Biochemist: How does an antibody grip a proline-rich loop flanked by acidic residues, with a helix and strands offering both greasy and polar surfaces? That is the problem at this site on a bacterial DUF4019 domain-containing protein.

The target is: MPGCLSVTVAILLLGSLSPVDASQAKEAAAVKAALRWLKLVDDGNYGESWQSASAYFKSVIDNDRWQQIISGVRWPLGTVLNRTQSSTTYATELPGAPDGEYVVIQFDTSFENKRLGIETVTPMKDPDGVWRVSGYFIK

The starting Fv is: VH: QVQLVQSGAEVKKPGASVKVSCKGSGYTSLVATIHWVRQAPGQRLEWIGEINVFDLGTKYNQKFKGRVTLTVDISASTAYMELSSLRSEDTAVYYCARELGMGGLDIWGQGTLVTVSS VL: DVVMTQSPLSLPVTPGEPASISCRSSQSLRLSKDLNYLNWYLQKPGQSPQLLIYGADTRDSGVPDRFSGSGSGTDFTLKISRVEAEDVGVYYCMQTRKKPYTFGQGTKVEIK

Here is the predicted structure of the unmutated complex.
């Protein structure tokens, strides 16, 4: 047995046999979408945060109303000092929403004026297959 | 201000059908999920079903097993609940209510009394 | 179906005193660590129900801070720190974790 062949094949097979869980890939894509969206909100780009949200999100609230609500929620909190993802949960049904694919993501978040905040960001898979935020809640 | 206004009281005989309307004022009241809940005299609240206005998807409490139909007329901002094959046990106040996201049923109609008697 | 059980079913109180209402579910209502699909409603005499608490612990807009909710999983509590005359009515817990959505039996709060 050539040692070159056995080493190369084993390494490539182990790399290619590393499982990519479909649920894990969906959660990773959703987390990435949530963090991109949160960047817009953190920077005060509320109009853009509406534009990049899911079709469902846009159907329940128009851009002007969203900007009023989100600025009223975020302005008193001040800047984000730290944000740590604390959970992810995949779901196909959520109350008050159409059936679909969702990832409910919670963050432990410190703001200048709220040390122990919890952000819930919920991306959904839009009809075009792209994950986009469909919900945001702070407590 | 978002409000849900329901049609007036109904008196029906067993075996008939009733159709209760729930009209939203304020544009966003019918963009979410509209629930129907009933309360028989002296009894707890009972969930009948829901219709999501975005995709018109419906879910029903199996207790009603094909007797209930939920619809929405988007142009009229009105949701409807039709309950067929009425029985005396269906005598109740019927409510519509809105659920938007995880915020609970935060807006309720005034209720519609449906009385089923022979 | 998820069975919701409230205790007590009747709760006479003196104005100014605290009240506490328990709600237990036959199945966990938790989706994640800090997210429980449990709501509380007050139905005042002759009125439609009104939302008090959603997500087990979050007051709806305009609800006085004397109302607080707590609990997780299967055990939940609504507290009123000082009962006022306007708080009279029937209190219901509701789960939205699994369809059909179900309510507790109700707790009738009355002023003595």
């Amino acid at each position: 047995m050539p040692g070159c062949l056995s080493v190369t094949v084993a390494i490539l097979l182990l790399g290619s046999l590393s499982p990519v869980d479909a649920s894990q890939a969906k959660e990773a894509a959703a987390v990435k979408a949530a963090l991109r969206w949160l960047k817009l909100v953190d920077d005060g780009n509320y109009g853009e945060s509406w534009q990049s949200a899911s079709a469902y999100f846009k159907s329940v609230i128009d851009n002007d109303r969203w900007q009023q609500i989100i600025s009223g929620v975020r302005w008193p909190l001040g800047t984000v000092l730290n944000r740590t993802q604390s959970s992810t949960t995949y779901a196909t049904e959520l109350p008050g929403a159409p059936d679909g694919e969702y990832v409910v993501i919670q963050f432990d978040t410190s703001f200048e004026n709220k040390r122990l905040g919890i952000e819930t960001v919920t991306p959904m898979k839009d009809p075009d297959g792209v994950w986009r935020v469909s919900g945001y809640f702070i407590k | 201000q978002v409000q849900l206004v329901q049609s007036g009281a109904e008196v029906k005989k067993p075996g008939a059908s009733v159709k209760v309307s729930c009209k939203g004022s304020g544009y966003t009241s019918l963009v979410a999920t509209i629930h129907w809940v009933r309360q028989a005299p002296g009894q707890r609240l009972e969930w009948i079903g829901e219709i999501n206005v975005f995709d018109l998807g419906t879910k029903y409490n199996q207790k009603f097993k094909g007797r209930v139909t939920l619809t929405v007329d988007i142009s009229a901002s009105t949701a409807y609940m039709e309950l067929s094959s009425l029985r005396s046990e269906d005598t109740a106040v019927y409510y519509c209510a809105r659920e938007l996201g995880m915020g609970g049923l935060d807006i309720w109609g005034q209720g519609t009394l449906v009385t089923v008697s022979s | 179906d998820v069975v919701m059980t409230q205790s007590p079913l009747s709760l006479p109180v003196t104005p100014g005193e605290p009240a506490s209402i328990s709600c237990r579910s036959s199945q966990s209502l938790r989706l994640s660590k800090d997210l429980n699909y449990l709501n509380w409603y007050l139905q005042k005499p002759g009125q439609s129900p009104q939302l008090l608490i959603y997500g087990a612990d979050t007051r709806d807009s305009g609800v006085p801070d004397r109302f607080s909710g707590s609990g997780s999983g299967t055990d939940f509590t609504l507290k009123i720190s000082r009962v006022e005359a306007e708080d009279v009515g029937v209190y219901y817990c509701m789960q939205t974790r699994k369809k059909p959505y179900t309510f507790g039996q109700g707790t009738k709060v009355e002023i003595k």

Structural biologist: The structures and binding effects here are a prediction model's presumably reasonable guesses, not measurements. Numbering is sequential along each chain. HC and LC mark the antibody's heavy and light chains; unmarked residues are the target's.

Biochemist: What does A to G at position 32 of HC do?

Structural biologist: The alanine has no stable contact with the target. The swap brings a predicted gain, making this mutant the incumbent, the design that subsequent swaps build on. Glycine only grazes Y56 and V60, so the benefit may come from extra room or backbone freedom.

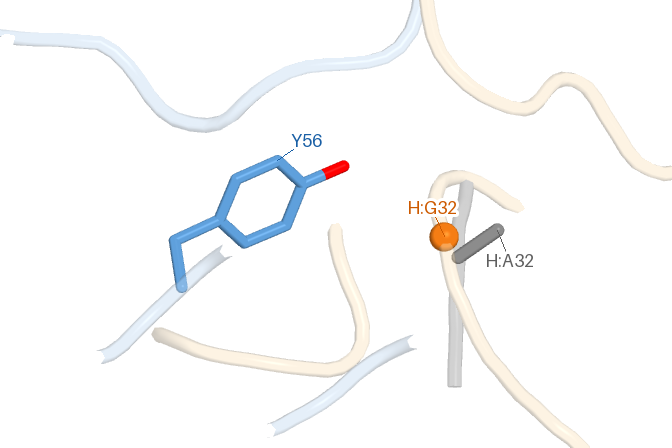
HC A to G at position 32 near Y56, with the old side chain gray, the new orange and the target blue. In every panel, a dashed line is a polar contact in that particular model; the description keeps to bonds found in a majority of the models.

Biochemist: And N to D at position 52 with E to T at position 99, both in HC?

Structural biologist: HC N52 rests on P98, while HC E99 lies against P95 and G96 and hydrogen-bonds to the G96 backbone. Predicted binding is weaker. Aspartate still meets P98, but threonine keeps only the G96 packing. The missing hydrogen bond may matter, though either swap could be responsible.

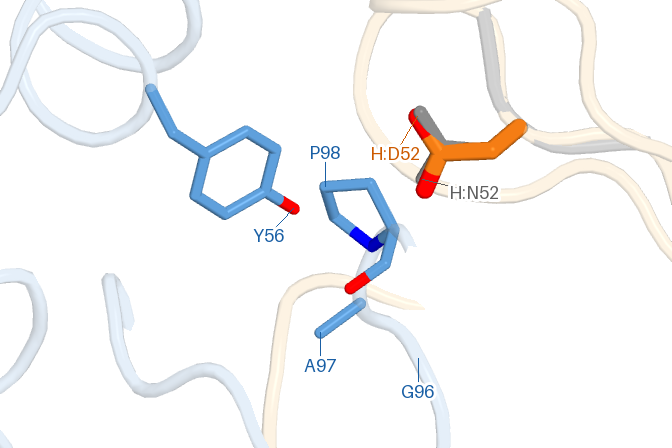
HC N to D at position 52 near G96 and P98, with the old binder overlaid on the new pose.

Biochemist: What about F to V at position 54 of HC?

Structural biologist: The ring spans A55, Y56, S59 and P98. The predicted loss is large. Valine reaches only Y56, and new contacts elsewhere, with P95 and E93, do not compensate. Bridging helix and loop probably takes a broad side chain.

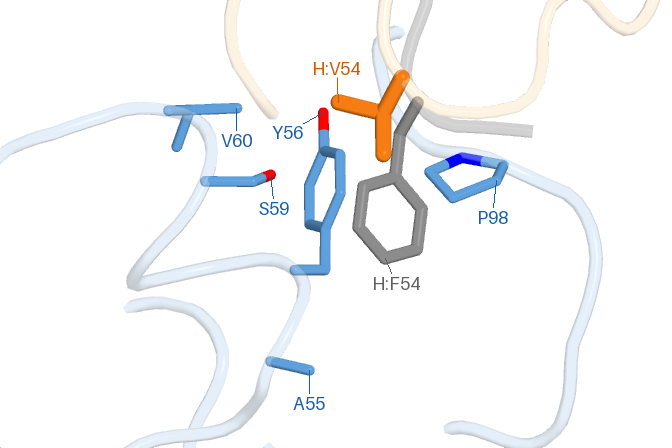
HC F to V at position 54, with A55, Y56, S59 and P98.

Biochemist: Suppose HC takes D to E at position 55, and LC takes T to I at position 58?

Structural biologist: HC D55 skims P98 and D99, and LC T58 skims K139. The modelled interface deteriorates sharply. The antibody cannot be placed reliably, so contacts offer no explanation.

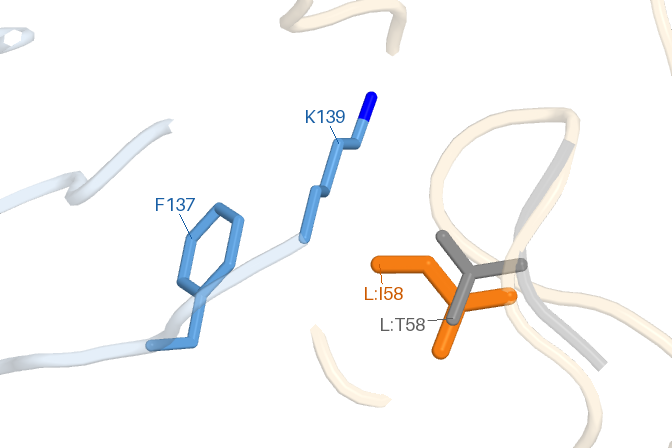
LC T to I at position 58, with F137 and K139.

Biochemist: How about G to N at position 32 of HC, with Y to F at position 101 of LC?

Structural biologist: The glycine lightly touches Y56 and V60, the tyrosine P95 and G96. Predicted binding is much weaker, with no trustworthy arrangement of the complex. Crowding near the helix or loss of the tyrosine hydroxyl might contribute, but both are conjecture.

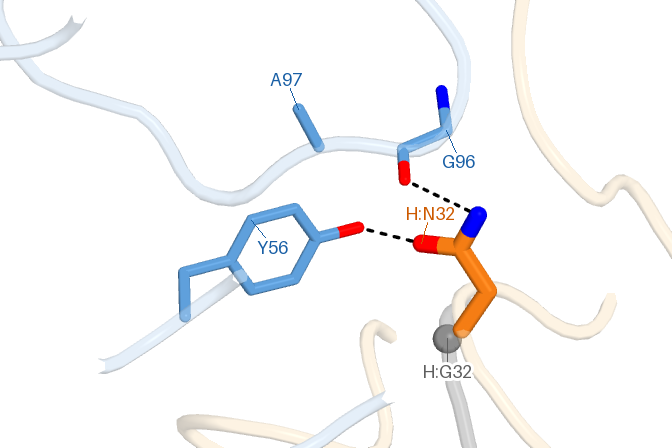
HC G to N at position 32, with Y56, G96 and A97.

Biochemist: What comes of F to L at position 54 of HC, plus D to R at position 34 of LC?

Structural biologist: HC F54 bridges the helix and P98. LC D34 meets I118 and makes a backbone hydrogen bond to K139. The pair is predicted to impair binding. Leucine retains only Y56, and arginine keeps I118 without the bond. Either loss could outweigh the packing gained elsewhere on P95.

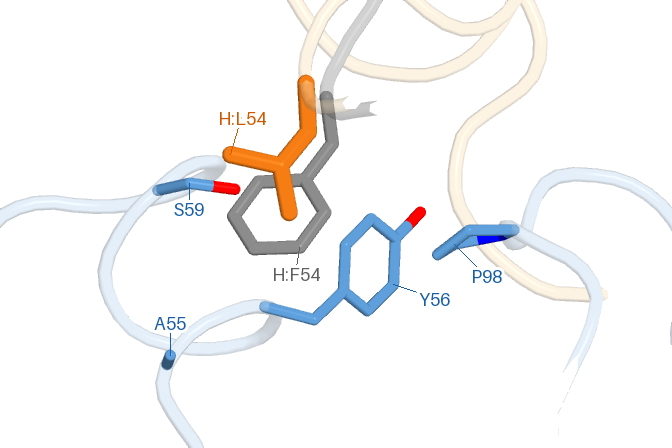
HC F to L at position 54, with A55, Y56, S59 and P98.

Biochemist: And within HC, E to S at position 99 with G to A at position 104?

Structural biologist: HC E99 holds P95 and G96, while HC G104 has no lasting target contact. The modelled interaction gets far weaker. Neither new residue engages the target, and HC G101 loses its backbone bond to G96, although HC T33 gains a bond there. The swaps may disturb how this antibody loop seats.

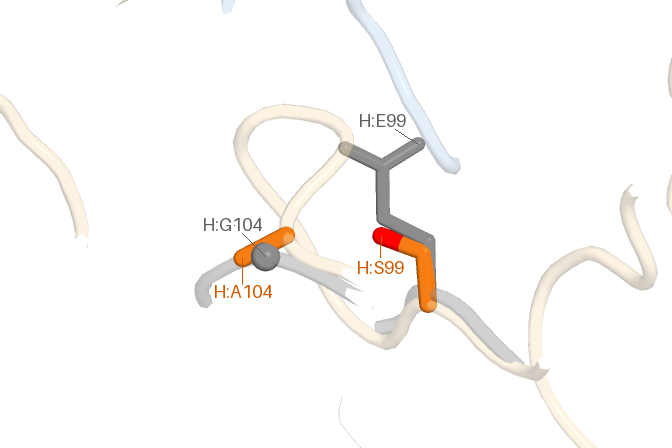
HC E to S at position 99 and G to A at position 104, with the old binder overlaid on the new pose.

Biochemist: In LC, what of S to A at position 32 with D to N at position 34?

Structural biologist: The serine hydrogen-bonds to Q106, and the aspartate contacts I118 and K139. The modelled interface improves, and both swaps enter the incumbent. Alanine merely brushes S87, T89 and Q106, while asparagine preserves the aspartate's contacts. The serine's bond seems dispensable, but the contacts do not explain the gain.

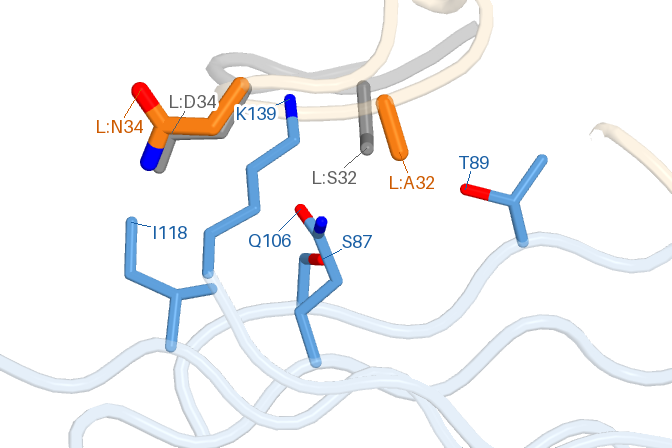
LC S to A at position 32 and D to N at position 34, with T89, Q106, I118 and K139.

Biochemist: What about G to D at position 101 of HC, with T to I at position 96 of LC?

Structural biologist: HC G101 bonds to G96, backbone to backbone, and LC T96 just reaches P95. The result is a predicted loss. Aspartate keeps that bond and adds one to Y56, and isoleucine settles against P95, but HC M102 leaves F137. That departure, or the cost of stripping water from a carboxylate, may outweigh the additions.

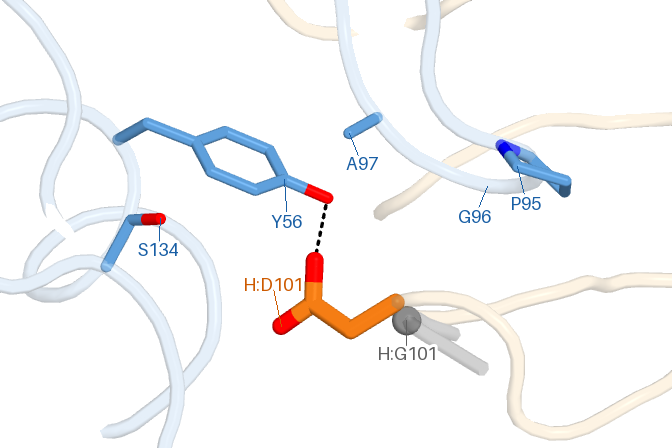
HC G to D at position 101, with Y56, P95 and G96.

Biochemist: And N to S at position 52 of HC, with L to F at position 35 of LC?

Structural biologist: The asparagine sits against P98; the leucine grazes V104, Q106 and F137. This mutant is predicted to impair binding severely. Phenylalanine meets F137, but serine scarcely reaches P98, and HC D55 also loses its packing there. A looser hold on that proline is plausible, though the added ring could share the blame.

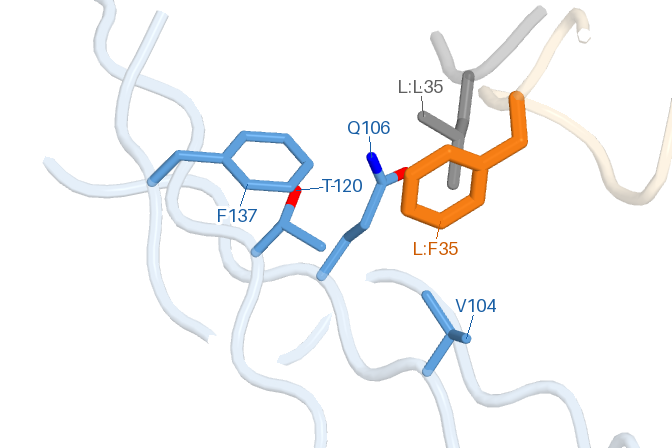
LC L to F at position 35, with V104, Q106 and F137.

Biochemist: What does M to F at position 102 of HC do alone?

Structural biologist: The methionine leans on F137. Predicted binding is essentially unchanged, so the incumbent stays. Phenylalanine meets the same ring, suggesting that either hydrophobic side chain serves.

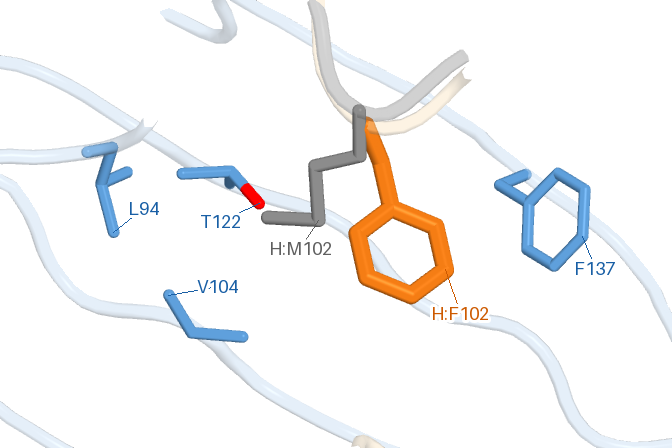
HC M to F at position 102, with L94, T122 and F137.

Biochemist: How about Y to G at position 27 of HC, with D to S at position 57 of LC?

Structural biologist: HC Y27 brushes R65, and LC D57 forms a salt bridge with K139. The modelled interaction gets weaker. Glycine makes no steady contact, serine hardly reaches K139, and HC D55 slips off P98. The lost charge pair is a likely contributor, but it is not isolated here.

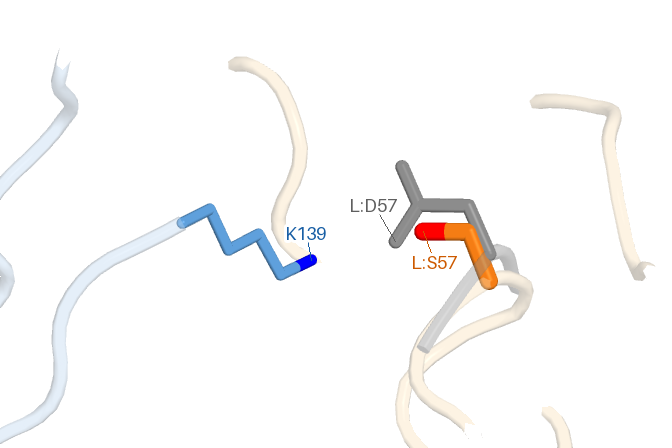
LC D to S at position 57, with K139.

Biochemist: Suppose HC takes G to T at position 101, and LC takes N to H at position 34?

Structural biologist: The glycine bonds to the G96 backbone; the asparagine meets I118 and has a backbone bond to K139. Predicted binding is stronger, and this mutant becomes the incumbent. Threonine trades the G96 bond for packing against L94 and A97, while histidine keeps the old contacts and adds a backbone bond to Q106. HC F54 leaves P98, but HC M102 and HC T33 gain bonds to the backbones of P95 and G96, respectively. Either swap might be tightening the fit.

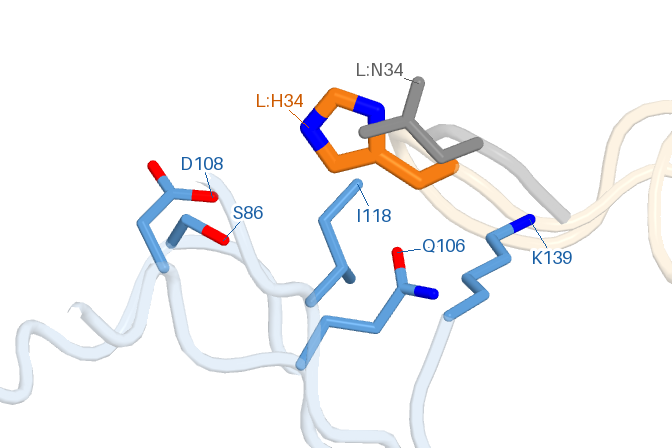
LC N to H at position 34, with Q106, I118 and K139.

Biochemist: What about N to D at position 52 of HC, with H to N at position 34 of LC?

Structural biologist: HC N52 touches P98, and LC H34 engages Q106, I118 and K139. The modelled interface deteriorates. Aspartate keeps P98, though HC D55 loses it, and asparagine lacks the Q106 bond. Neighboring LC contacts with T89 and Q106 also vanish. A looser hold on the strands, or added negative charge near an acidic loop, could explain it.

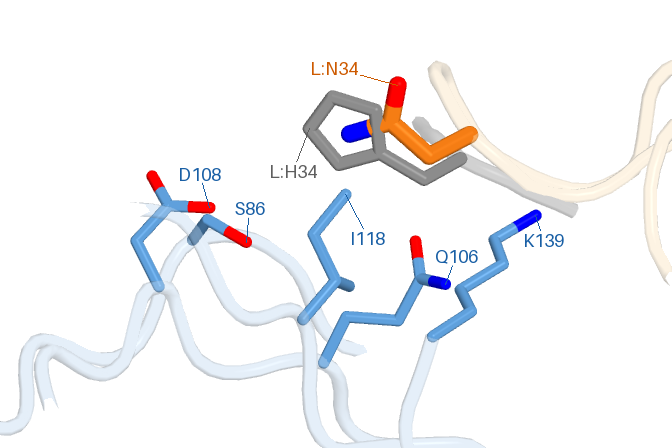
LC H to N at position 34, with Q106, I118 and K139.

Biochemist: And T to F at position 101 of HC, with H to Y at position 34 of LC?

Structural biologist: The threonine lies against L94 and A97, the histidine by Q106, I118 and K139. Predicted binding holds about level, and the incumbent remains. Phenylalanine extends to Y102, T122, S134, G135 and F137 and restores the backbone bond to G96, while HC T33 loses its own. Tyrosine adds a hydrogen bond to D108. The rings apparently fit, but more contact need not mean stronger predicted binding.

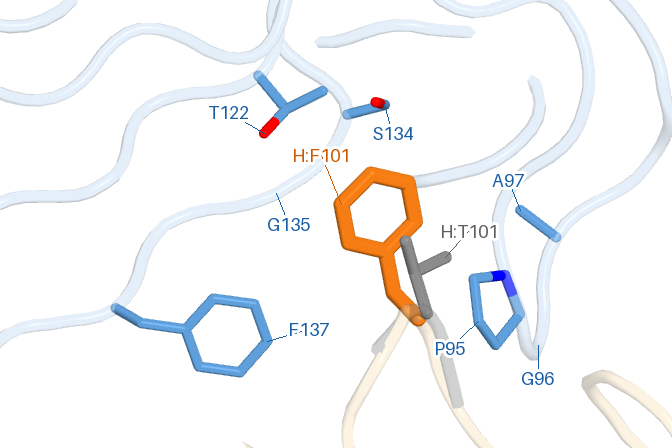
HC T to F at position 101, with G96, A97, T122 and F137.

Biochemist: What happens with G to H at position 32 of HC?

Structural biologist: The glycine lies at the edge of Y56 and V60. There is a large predicted loss. Histidine presses against V60, but HC T33 lets go of G96 and HC D55 of P98. Bulk here probably displaces the antibody from the target loop, consistent with glycine outranking alanine.

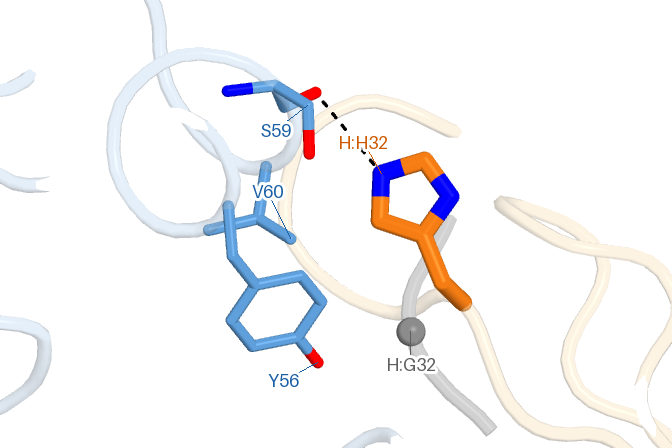
HC G to H at position 32, with Y56, S59 and V60.

Biochemist: And A to V at position 32 of LC?

Structural biologist: The alanine now rests on Q106. The modelled interaction is about as strong as before, so alanine stays. Valine adds T89, but backbone bonds from LC L31 to T89 and LC K33 to S87 disappear, perhaps an even trade.

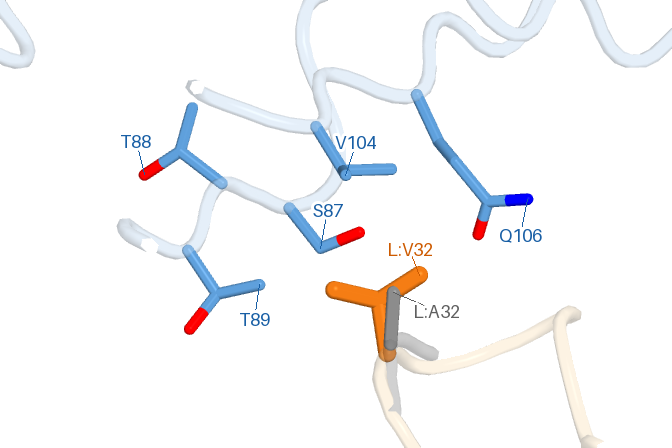
LC A to V at position 32, with S87, T89 and Q106.

Biochemist: Which design ranks highest overall?

Structural biologist: The one carrying HC G32, HC T101, LC A32 and LC H34. Its interface is confidently modelled, and its predicted binding is far stronger than the starting design's.

Its sequence is: VH: QVQLVQSGAEVKKPGASVKVSCKGSGYTSLVGTIHWVRQAPGQRLEWIGEINVFDLGTKYNQKFKGRVTLTVDISASTAYMELSSLRSEDTAVYYCARELTMGGLDIWGQGTLVTVSS VL: DVVMTQSPLSLPVTPGEPASISCRSSQSLRLAKHLNYLNWYLQKPGQSPQLLIYGADTRDSGVPDRFSGSGSGTDFTLKISRVEAEDVGVYYCMQTRKKPYTFGQGTKVEIK

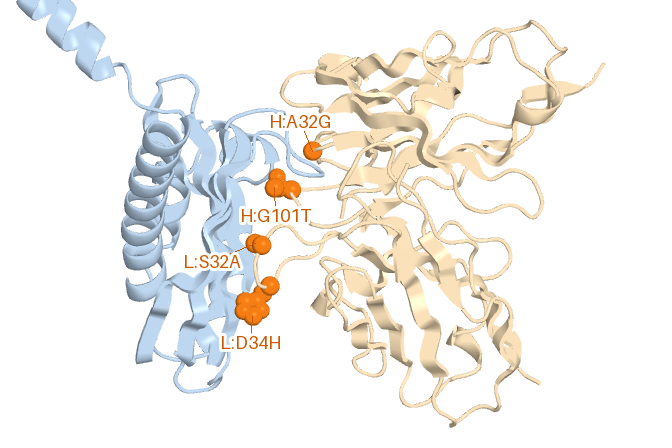
The final complex, with the target pale blue, the binder pale orange and side chains that differ from the start as orange spheres.

Biochemist: So what does this target want from a binder?

Structural biologist: The predictions favor a close fit around its proline-rich loop: HC N52 and HC D55 against P98, HC E99 and HC T33 bonding to the G96 backbone, and an uncharged threonine or phenylalanine at HC 101. The lysines HC K59 and LC K99 answer the loop's acidic flanks. At the helix, they favor an aromatic ring at HC 54 and glycine at HC 32.

Along the strands, they favor a hydrophobic HC 102 against F137, a small nonpolar LC 32, histidine or tyrosine at LC 34, and an acidic LC 57 facing K139. The clearest things to avoid are bulk at HC 32 and a small side chain at HC 54. Shortening HC E99 or placing aspartate at HC 52 or HC 101 also looks unfavorable, though these lessons, like those for LC 34 and LC 57, rest on paired swaps.